# Designing a minibinder against integration host factor subunit beta

Target, integration host factor subunit beta: MTKSEMAEKLAEKINVRKQQAEDIINIFSGSIIEALAKGDKVEIRGFGSFRVRDRAEKQGRNPKTGEKVHVPAKKVPFFKTGKDFRESVDGSETESSSDNS

Starting binder: GFYIEEAAAKFLLSLVEAANEEPDESMLKKLKKIVKENPALRKALRKAFKAIMKYDPSPSEGLIKIFKILNQ

Structure prediction before any mutation:
């Protein structure tokens, strides 16, 4: 379901126009993204969590020209559902859950 | 990303739906706990509900109750 479709549904649930509903959604999601950019976590029990992971700085390439481009380090937001496995399969030692995270 | 905006919108929509159906005391307690444990979530919800109160000329009682919780 797209953001536009969710704005439509929100407008059906409250007495606002679709554009106003879209604005409300953007305000909410933007505030979450801003918090994640500051390194905060946003967890909602029973629903999931909004998380950030670091992306290392690297030299990228333009796939059309092959030119090197500088890709600065940045934080990449993502959402992890409550249904997803918390543990990574790649290094879960048995020492009381590997990552102390 | 796209996943974040969709997930955020879905949560907000679910909360609005619950608000319109006369949220019971148990739901309001859970909301209080979630926002107390998650200040960033509280701030985001407060901004969104402030806009709801601004745009909706006649917000439901449930929406008003949730907004009050967010402002604590």
């Amino acid at each position: 379901m797209t953001k536009s479709e969710m704005a439509e549904k929100l407008a059906e649930k409250i007495n606002v126009r679709k554009q106003q509903a879209e604005d409300i959604i953007n305000i909410f999601s933007g505030s979450i993204i801003e918090a994640l950019a500051k390194g905060d976590k946003v967890e909602i029990r029973g629903f999931g969590s909004f998380r950030v992971r670091d992306r290392a700085e690297k030299q990228g390439r333009n796939p059309k020209t092959g030119e090197k481009v500088h890709v600065p380090a940045k934080k990449v937001p993502f959402f992890k559902t409550g249904k997803d496995f918390r543990e990574s399969v790649d290094g879960s030692e048995t020492e009381s859950s590997s990552d102390n995270s | 990303g796209f996943y974040i905006e969709e997930a955020a919108a879905k949560f907000l929509l679910s909360l609005v739906e619950a608000a319109n159906e006369e949220p019971d005391e148990s739901m309001l307690k859970k909301l209080k706990k979630i926002v107390k444990e998650n200040p960033a979530l509280r701030k985001a919800l407060r901004k969104a509900f402030k806009a709801i109160m601004k745009y909706d000329p006649s917000p439901s009682e449930g929406l008003i109750k949730i907004f009050k919780i967010l402002n604590q």

All structures and binding outcomes here are computed predictions, with no experiment behind them.

## Candidate 1: E37D, A51M

The starting binder is the first reference. Its E37 has no steady contact, while A51, in helix 3, grazes target I24 and I27. The predicted affinity with these substitutions roughly equals that of the reference, which stays. M51 rests against target D23, I24 and I27, but binder Y55 loses its hydrogen bond to D23, perhaps cancelling the benefit.

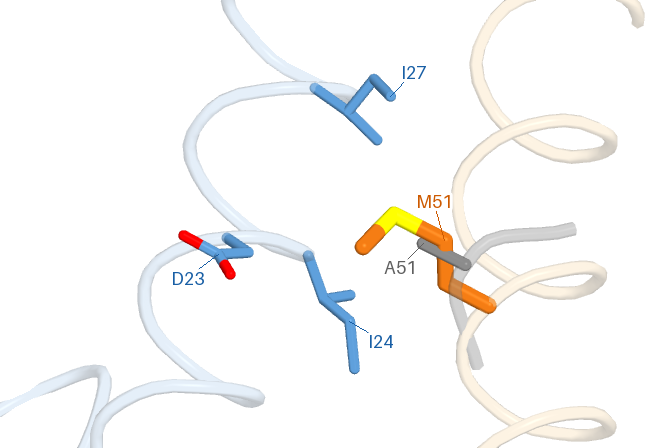
A51M beside target D23, I24 and I27, with the old side chain gray, the new one orange and target residues blue. The close-ups each come from a single predicted structure, whose polar contacts are dashed; a bond that most other predictions lack is treated as absent in the text.

## Candidate 2: A7V, V16I, E37Q, L63A

In helix 1, A7 meets target F50 and F79, and V16 meets target L10; binder E37 and L63 make little or no contact. The computed verdict is neutral, and the reference stands. V7 keeps the same partners and I16 adds target I14, suggesting that both sites tolerate slightly more bulk.

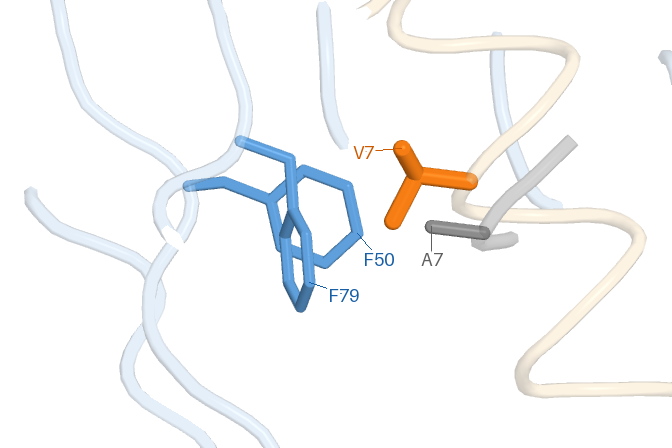
A7V beside target F50 and F79.

## Candidate 3: K47M, A48W, A51F, D56N

Binder K47 and A51 brush the target, A48 lies against target F28, and loop residue D56 hydrogen-bonds to the backbone of target N15. The new sequence is predicted to bind more loosely and is set aside. M47 and F51 reach target I27, W48 adds target I24, and N56 bonds to the backbone of target I14 instead. Two added rings may crowd helix 3.

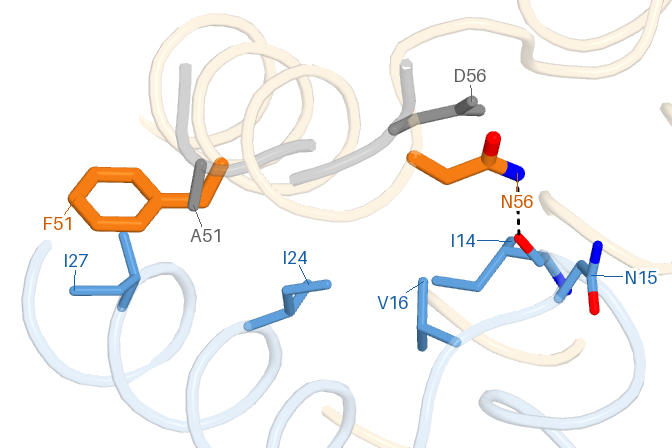
D56N and A51F near target I14, N15, I24 and I27.

## Candidate 4: I4W, A9S, N38K, A44T

I4 contacts target I33, F50, P77 and F78; A9, target M6 and I25; and A44, target F28 and S31. N38 bonds to the backbone of target E43. These changes seem to hurt predicted binding greatly and are discarded. T44 bonds to the backbone of target S31, but the binder shifts: W4 loses target F50 and F78, S9 loses target I25, and K38 lacks the hydrogen bond. Poorer hydrophobic packing is a plausible cause.

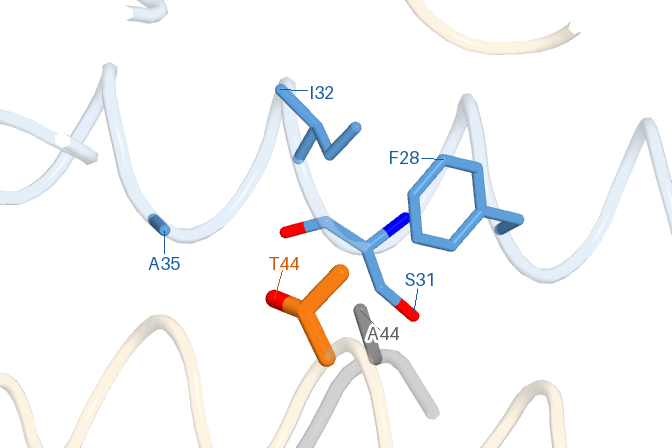
A44T among target F28, S31, I32 and A35.

## Candidate 5: F11W, N38Y

F11, in helix 1, nestles against target F28, I44 and F47, while loop residue N38 bonds to target E43. Predicted affinity is about that of the reference, which is retained. W11 keeps only target F28, and Y38 leans on target E43. New contacts from binder E5 to target S29 and I33 may offset the losses.

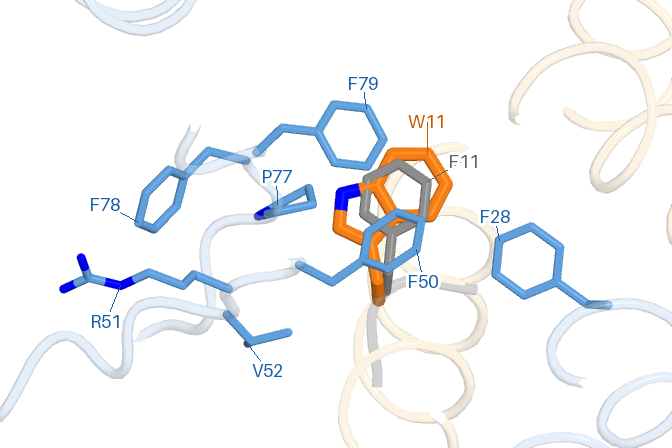
F11W near target F28, F50 and F79, with the old binder overlaid on the new pose.

## Candidate 6: G1S, I34Q

G1 grazes target P77, and I34, in helix 2, has no steady partner. The computed verdict is a gain, and this candidate becomes the reference. S1 makes no lasting contact, whereas Q34 meets target I44 and R45 and hydrogen-bonds to the latter's backbone. The amide is the likelier contributor, although it is not tested alone.

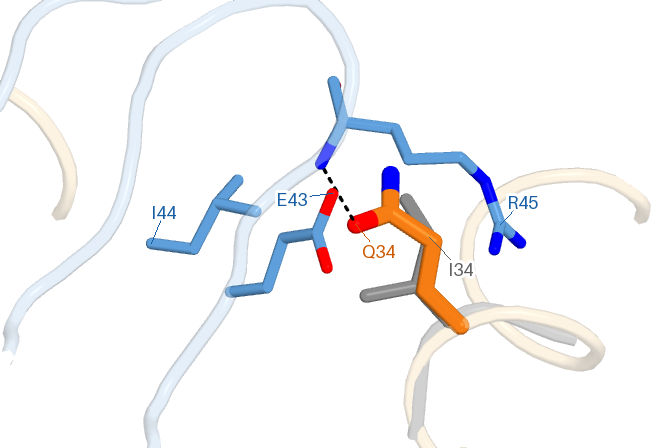
I34Q beside target E43, I44 and R45.

## Candidate 7: I4P, F11Y

I4 now touches target I33, F50 and P77, and F11 touches target F28, I44 and F47. The sequence containing both substitutions is predicted to bind more tightly and becomes the reference. P4 exchanges target I33 for F78, while Y11 keeps the same partners. Proline may suit the start of helix 1, but the contacts do not clearly explain the gain.

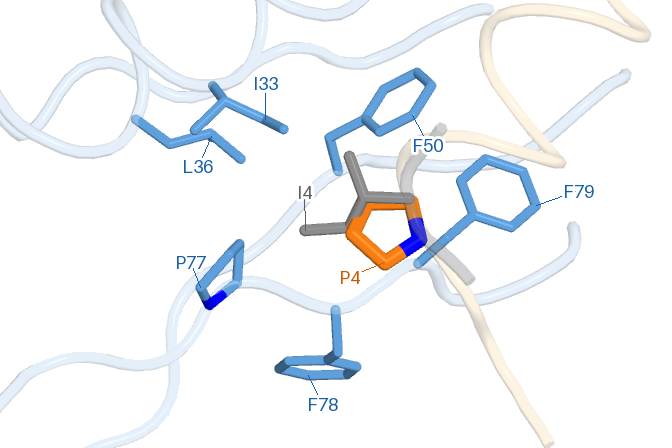
I4P beside target I33, F50, P77 and F78.

## Candidate 8: E5R, A44E

E5 rests on target S29, and A44 on target F28 and S31. The pair seems to hurt modelled binding and is dropped. R5 adds target I33; E44 adds target I32 and a hydrogen bond to target S31. Binder L41, however, loses target F28, so a larger, charged residue at 44 may disturb the nonpolar packing nearby.

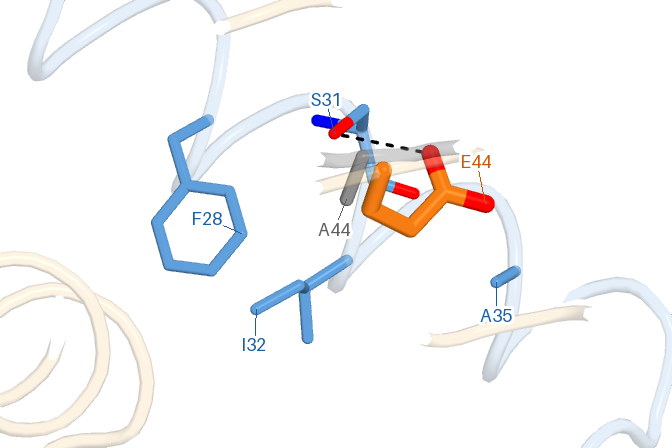
A44E among target F28, S31, I32 and A35.

## Candidate 9: D24T, K36R, K47R, D56A

Binder D24 and K36 lack steady contacts, K47 skims target I27, S31 and E34, and D56 hydrogen-bonds to target N15. The predicted affinity exceeds that of the reference, and all four substitutions are carried forward. From helix 3, R47 forms a hydrogen bond to target S31 and a salt bridge to target E34. These probably outweigh the bonds lost at A56, while T24 and R36 remain unengaged.

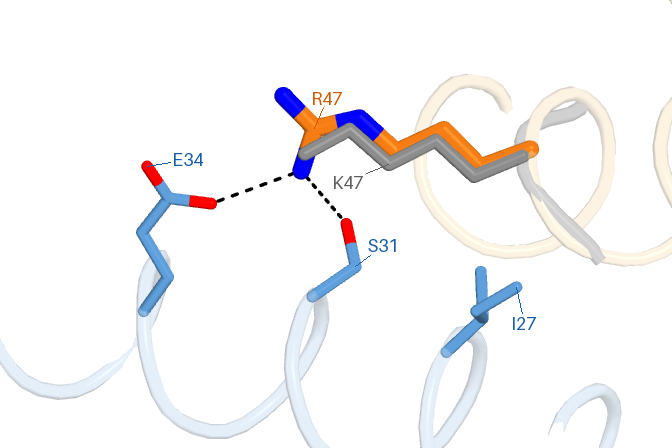
K47R beside target I27, S31 and E34.

## Candidate 10: F2D, Y11E

F2 lies against target F79 and T81, and Y11 against target F28, I44 and F47. The computed verdict is a large loss, so the reference stands. D2 has no steady contact, E11 loses target F28, and binder P4 leaves its former partners for target F79. Carboxylates are probably poor replacements for rings on this largely hydrophobic surface.

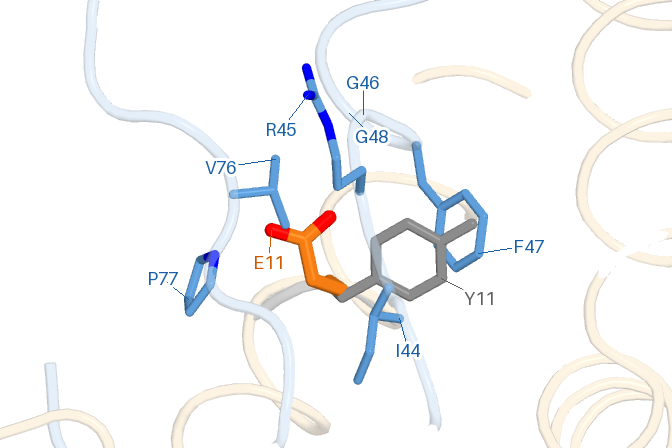
Y11E near target I44, R45 and F47, with the old binder overlaid on the new pose.

## Candidate 11: E5D, L45F

E5 now touches target I33, and L45, in helix 3, touches target F28. This sequence is expected to bind more loosely and is not kept. D5 forms a salt bridge with target K3. F45 still meets target F28, but binder Y11 no longer does, suggesting that the two binder rings compete for space.

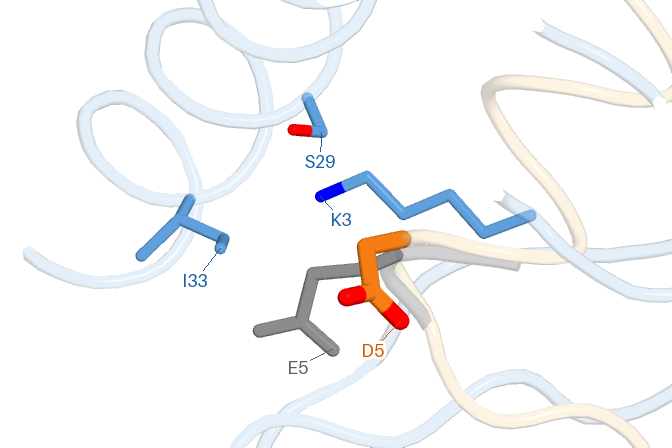
E5D near target K3, S29 and I33.

## Candidate 12: L12Q, L45I

L12 contacts target I24, I25 and F28, sharing the last with binder L45. These changes seem to do little to predicted binding, and the reference stays. Both new residues keep those partners, and Q12 bonds to the backbone of target I24, which may compensate for placing an amide among nonpolar groups.

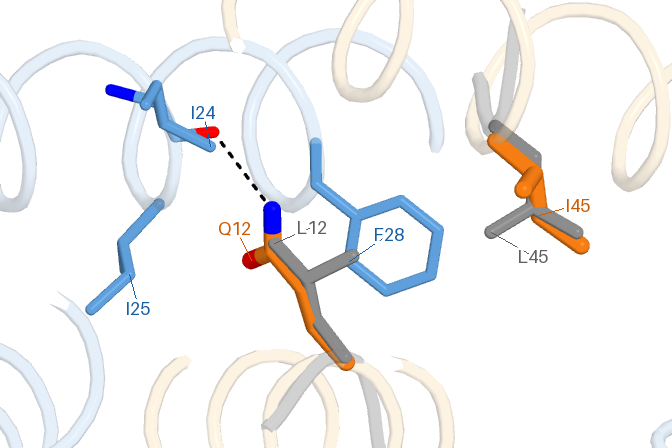
L12Q and L45I beside target I24, I25 and F28.

## Candidate 13: A8I, L13Y

In helix 1, A8 faces target F28, S29 and F50, and L13 faces target M6, K9 and L10. Predicted affinity falls far below that of the reference, which is retained. I8 adds target I32 and Y13 adds target K13, yet binder F2 loses target T81 and binder K10 loses target F47. The extra bulk may unseat the helix.

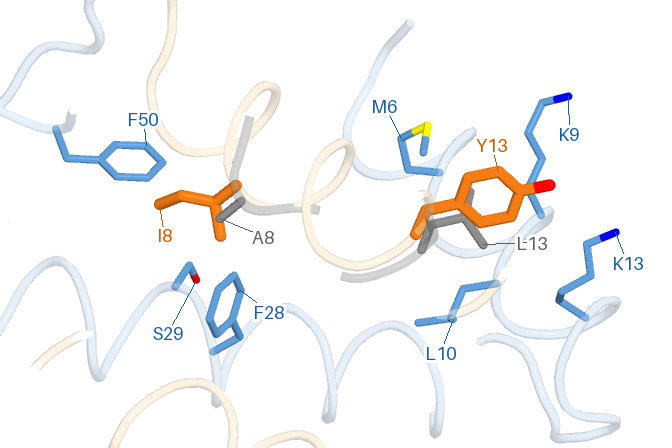
A8I and L13Y near target M6, L10, K13, F28 and F50.

## Candidate 14: A8V, N38Y

A8 sits against target F28, S29 and F50, while N38 now only brushes target E43. The computed verdict is a loss, and neither substitution is kept. V8 retains its partners; Y38 lies along target K41, V42 and E43, hydrogen-bonding to E43. Since N38Y appears in neutral candidate 5, suspicion falls on the branched valine.

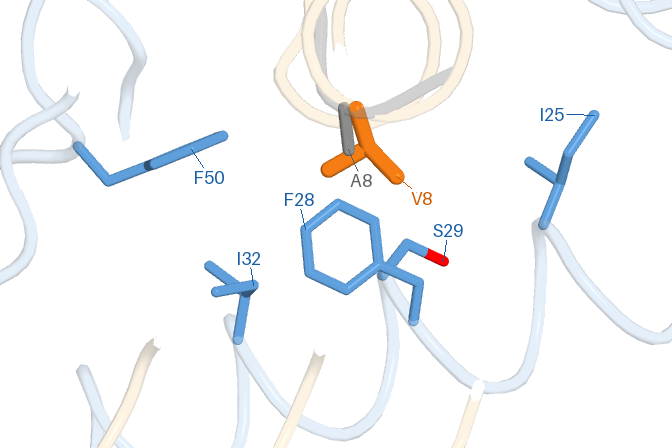
A8V among target I25, F28, S29, I32 and F50.

## Candidate 15: P4V, K10L

P4 meets target F50, P77 and F78, and K10 meets target M6 and F47. The sequence is predicted to bind about as tightly, leaving the reference in place. V4 adds target I33, and L10 keeps lysine's partners, suggesting that a hydrocarbon chain suffices there.

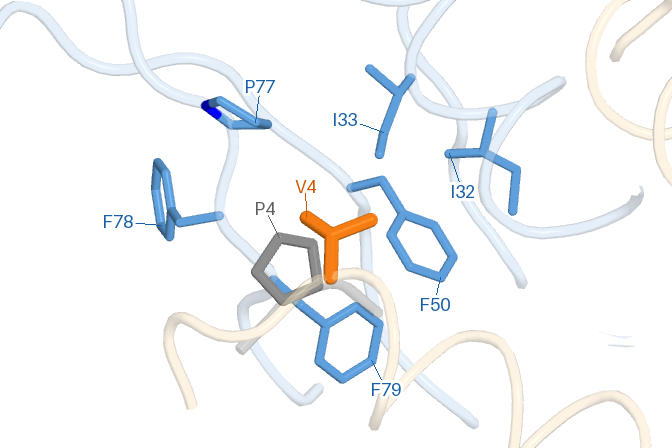
P4V beside target I33, F50, P77 and F78.

## Candidate 16: A8W, A48Q

Both alanines touch target F28, and A8 also meets target S29 and F50. These changes seem to hurt modelled binding severely and are discarded. W8 trades target S29 for I44, and Q48 bonds to the backbone of target I24. Binder Y11 loses target F28 and binder L12 loses target I25, consistent with crowding at the center of the interface.

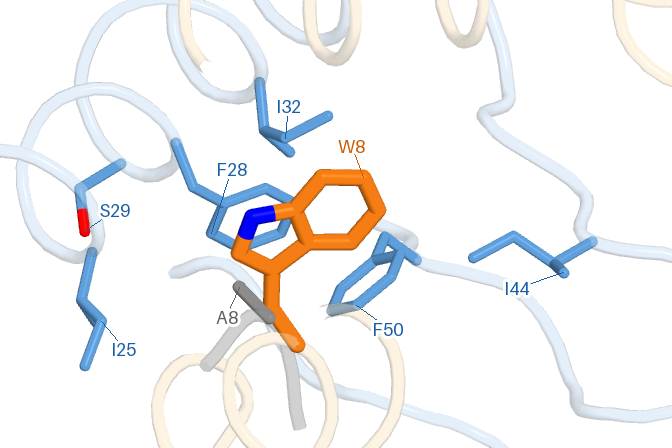
A8W among target F28, S29, I44 and F50.

## Candidate 17: L13G, A40S

L13 covers target M6, K9 and L10, while A40, in helix 3, grazes target A35, D40 and V42. Predicted affinity roughly matches that of the reference, which stays. G13 gives up leucine's packing, but S40 hydrogen-bonds to target D40 and binder E17 forms a salt bridge with target K13, possibly making up the difference.

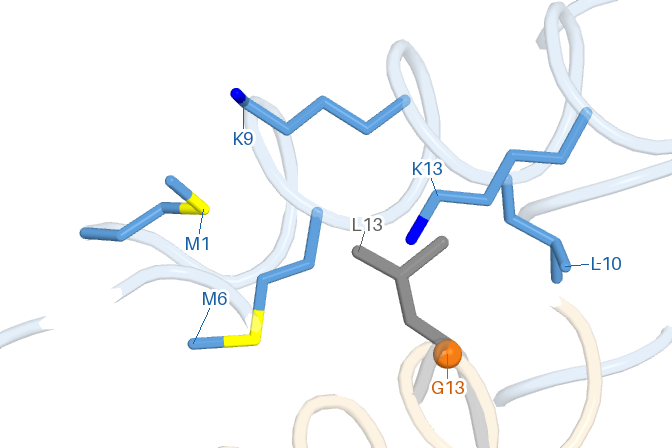
L13G near target M6, K9, L10 and K13.

## Candidate 18: F2E, P4I, Y11F, R47K

F2 touches target F79 and T81; P4, target F50, P77 and F78; and Y11, target F28, I44 and F47. R47 bonds to target S31 and E34. The computed verdict is a loss, so the reference stands. I4 broadens its packing and F11 keeps its partners, but E2 disengages and K47 lacks arginine's bonds. Those losses are the likeliest explanation.

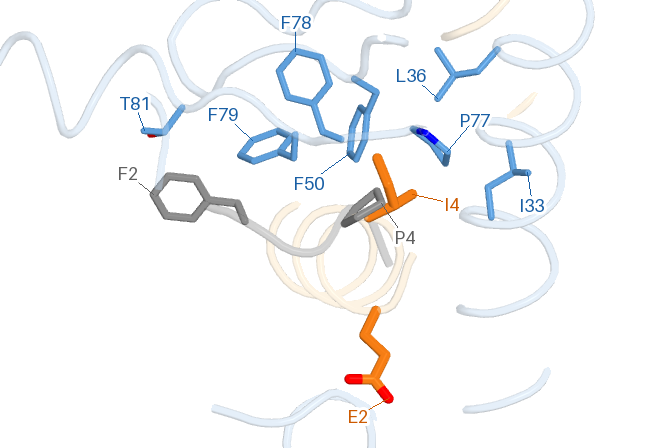
P4I and F2E near target I33, F50, F79 and T81.

## The final design and what the target favors

The best design is candidate 9: SFYPEEAAAKYLLSLVEAANEEPTESMLKKLKKQVRENPALRKALRRAFKAIMKYAPSPSEGLIKIFKILNQ

It carries G1S, I4P, F11Y, D24T, I34Q, K36R, K47R and D56A. Its predicted binding is far better than that of the starting binder, and its interface is modelled with confidence.

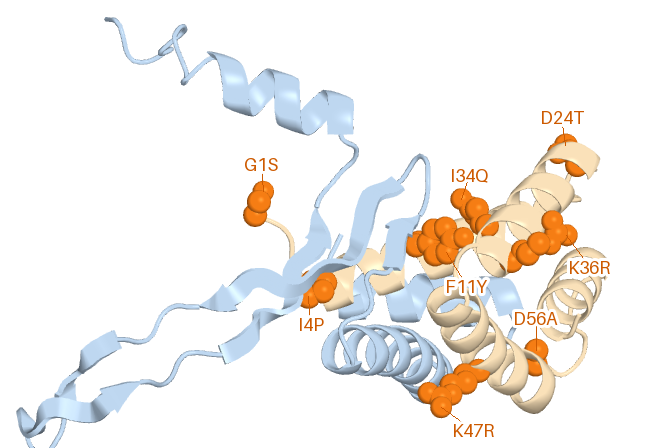
The final complex, with the target pale blue, the binder pale orange and side chains that differ from the start as orange spheres.

The predictions favor close hydrophobic packing around target F28 and F50. Binder helix 1 supplies proline or valine at 4, alanine at 8, an aromatic ring at 11 and leucine at 12, while helix 3 adds L41, A44, L45 and A48. Binder F2 extends this surface to target F79.

At the edges, they favor polar side chains with defined partners: glutamine at 34 for the backbone of target R45, and arginine at 47 for target S31 and E34.

They disfavor enlarging binder alanines 8, 44 and 48, putting acids at 2 or 11, and adding bulky rings at 4 or 45. New hydrogen bonds often fail to compensate for disturbed packing. Because every candidate combines substitutions, these preferences for individual positions remain inferences.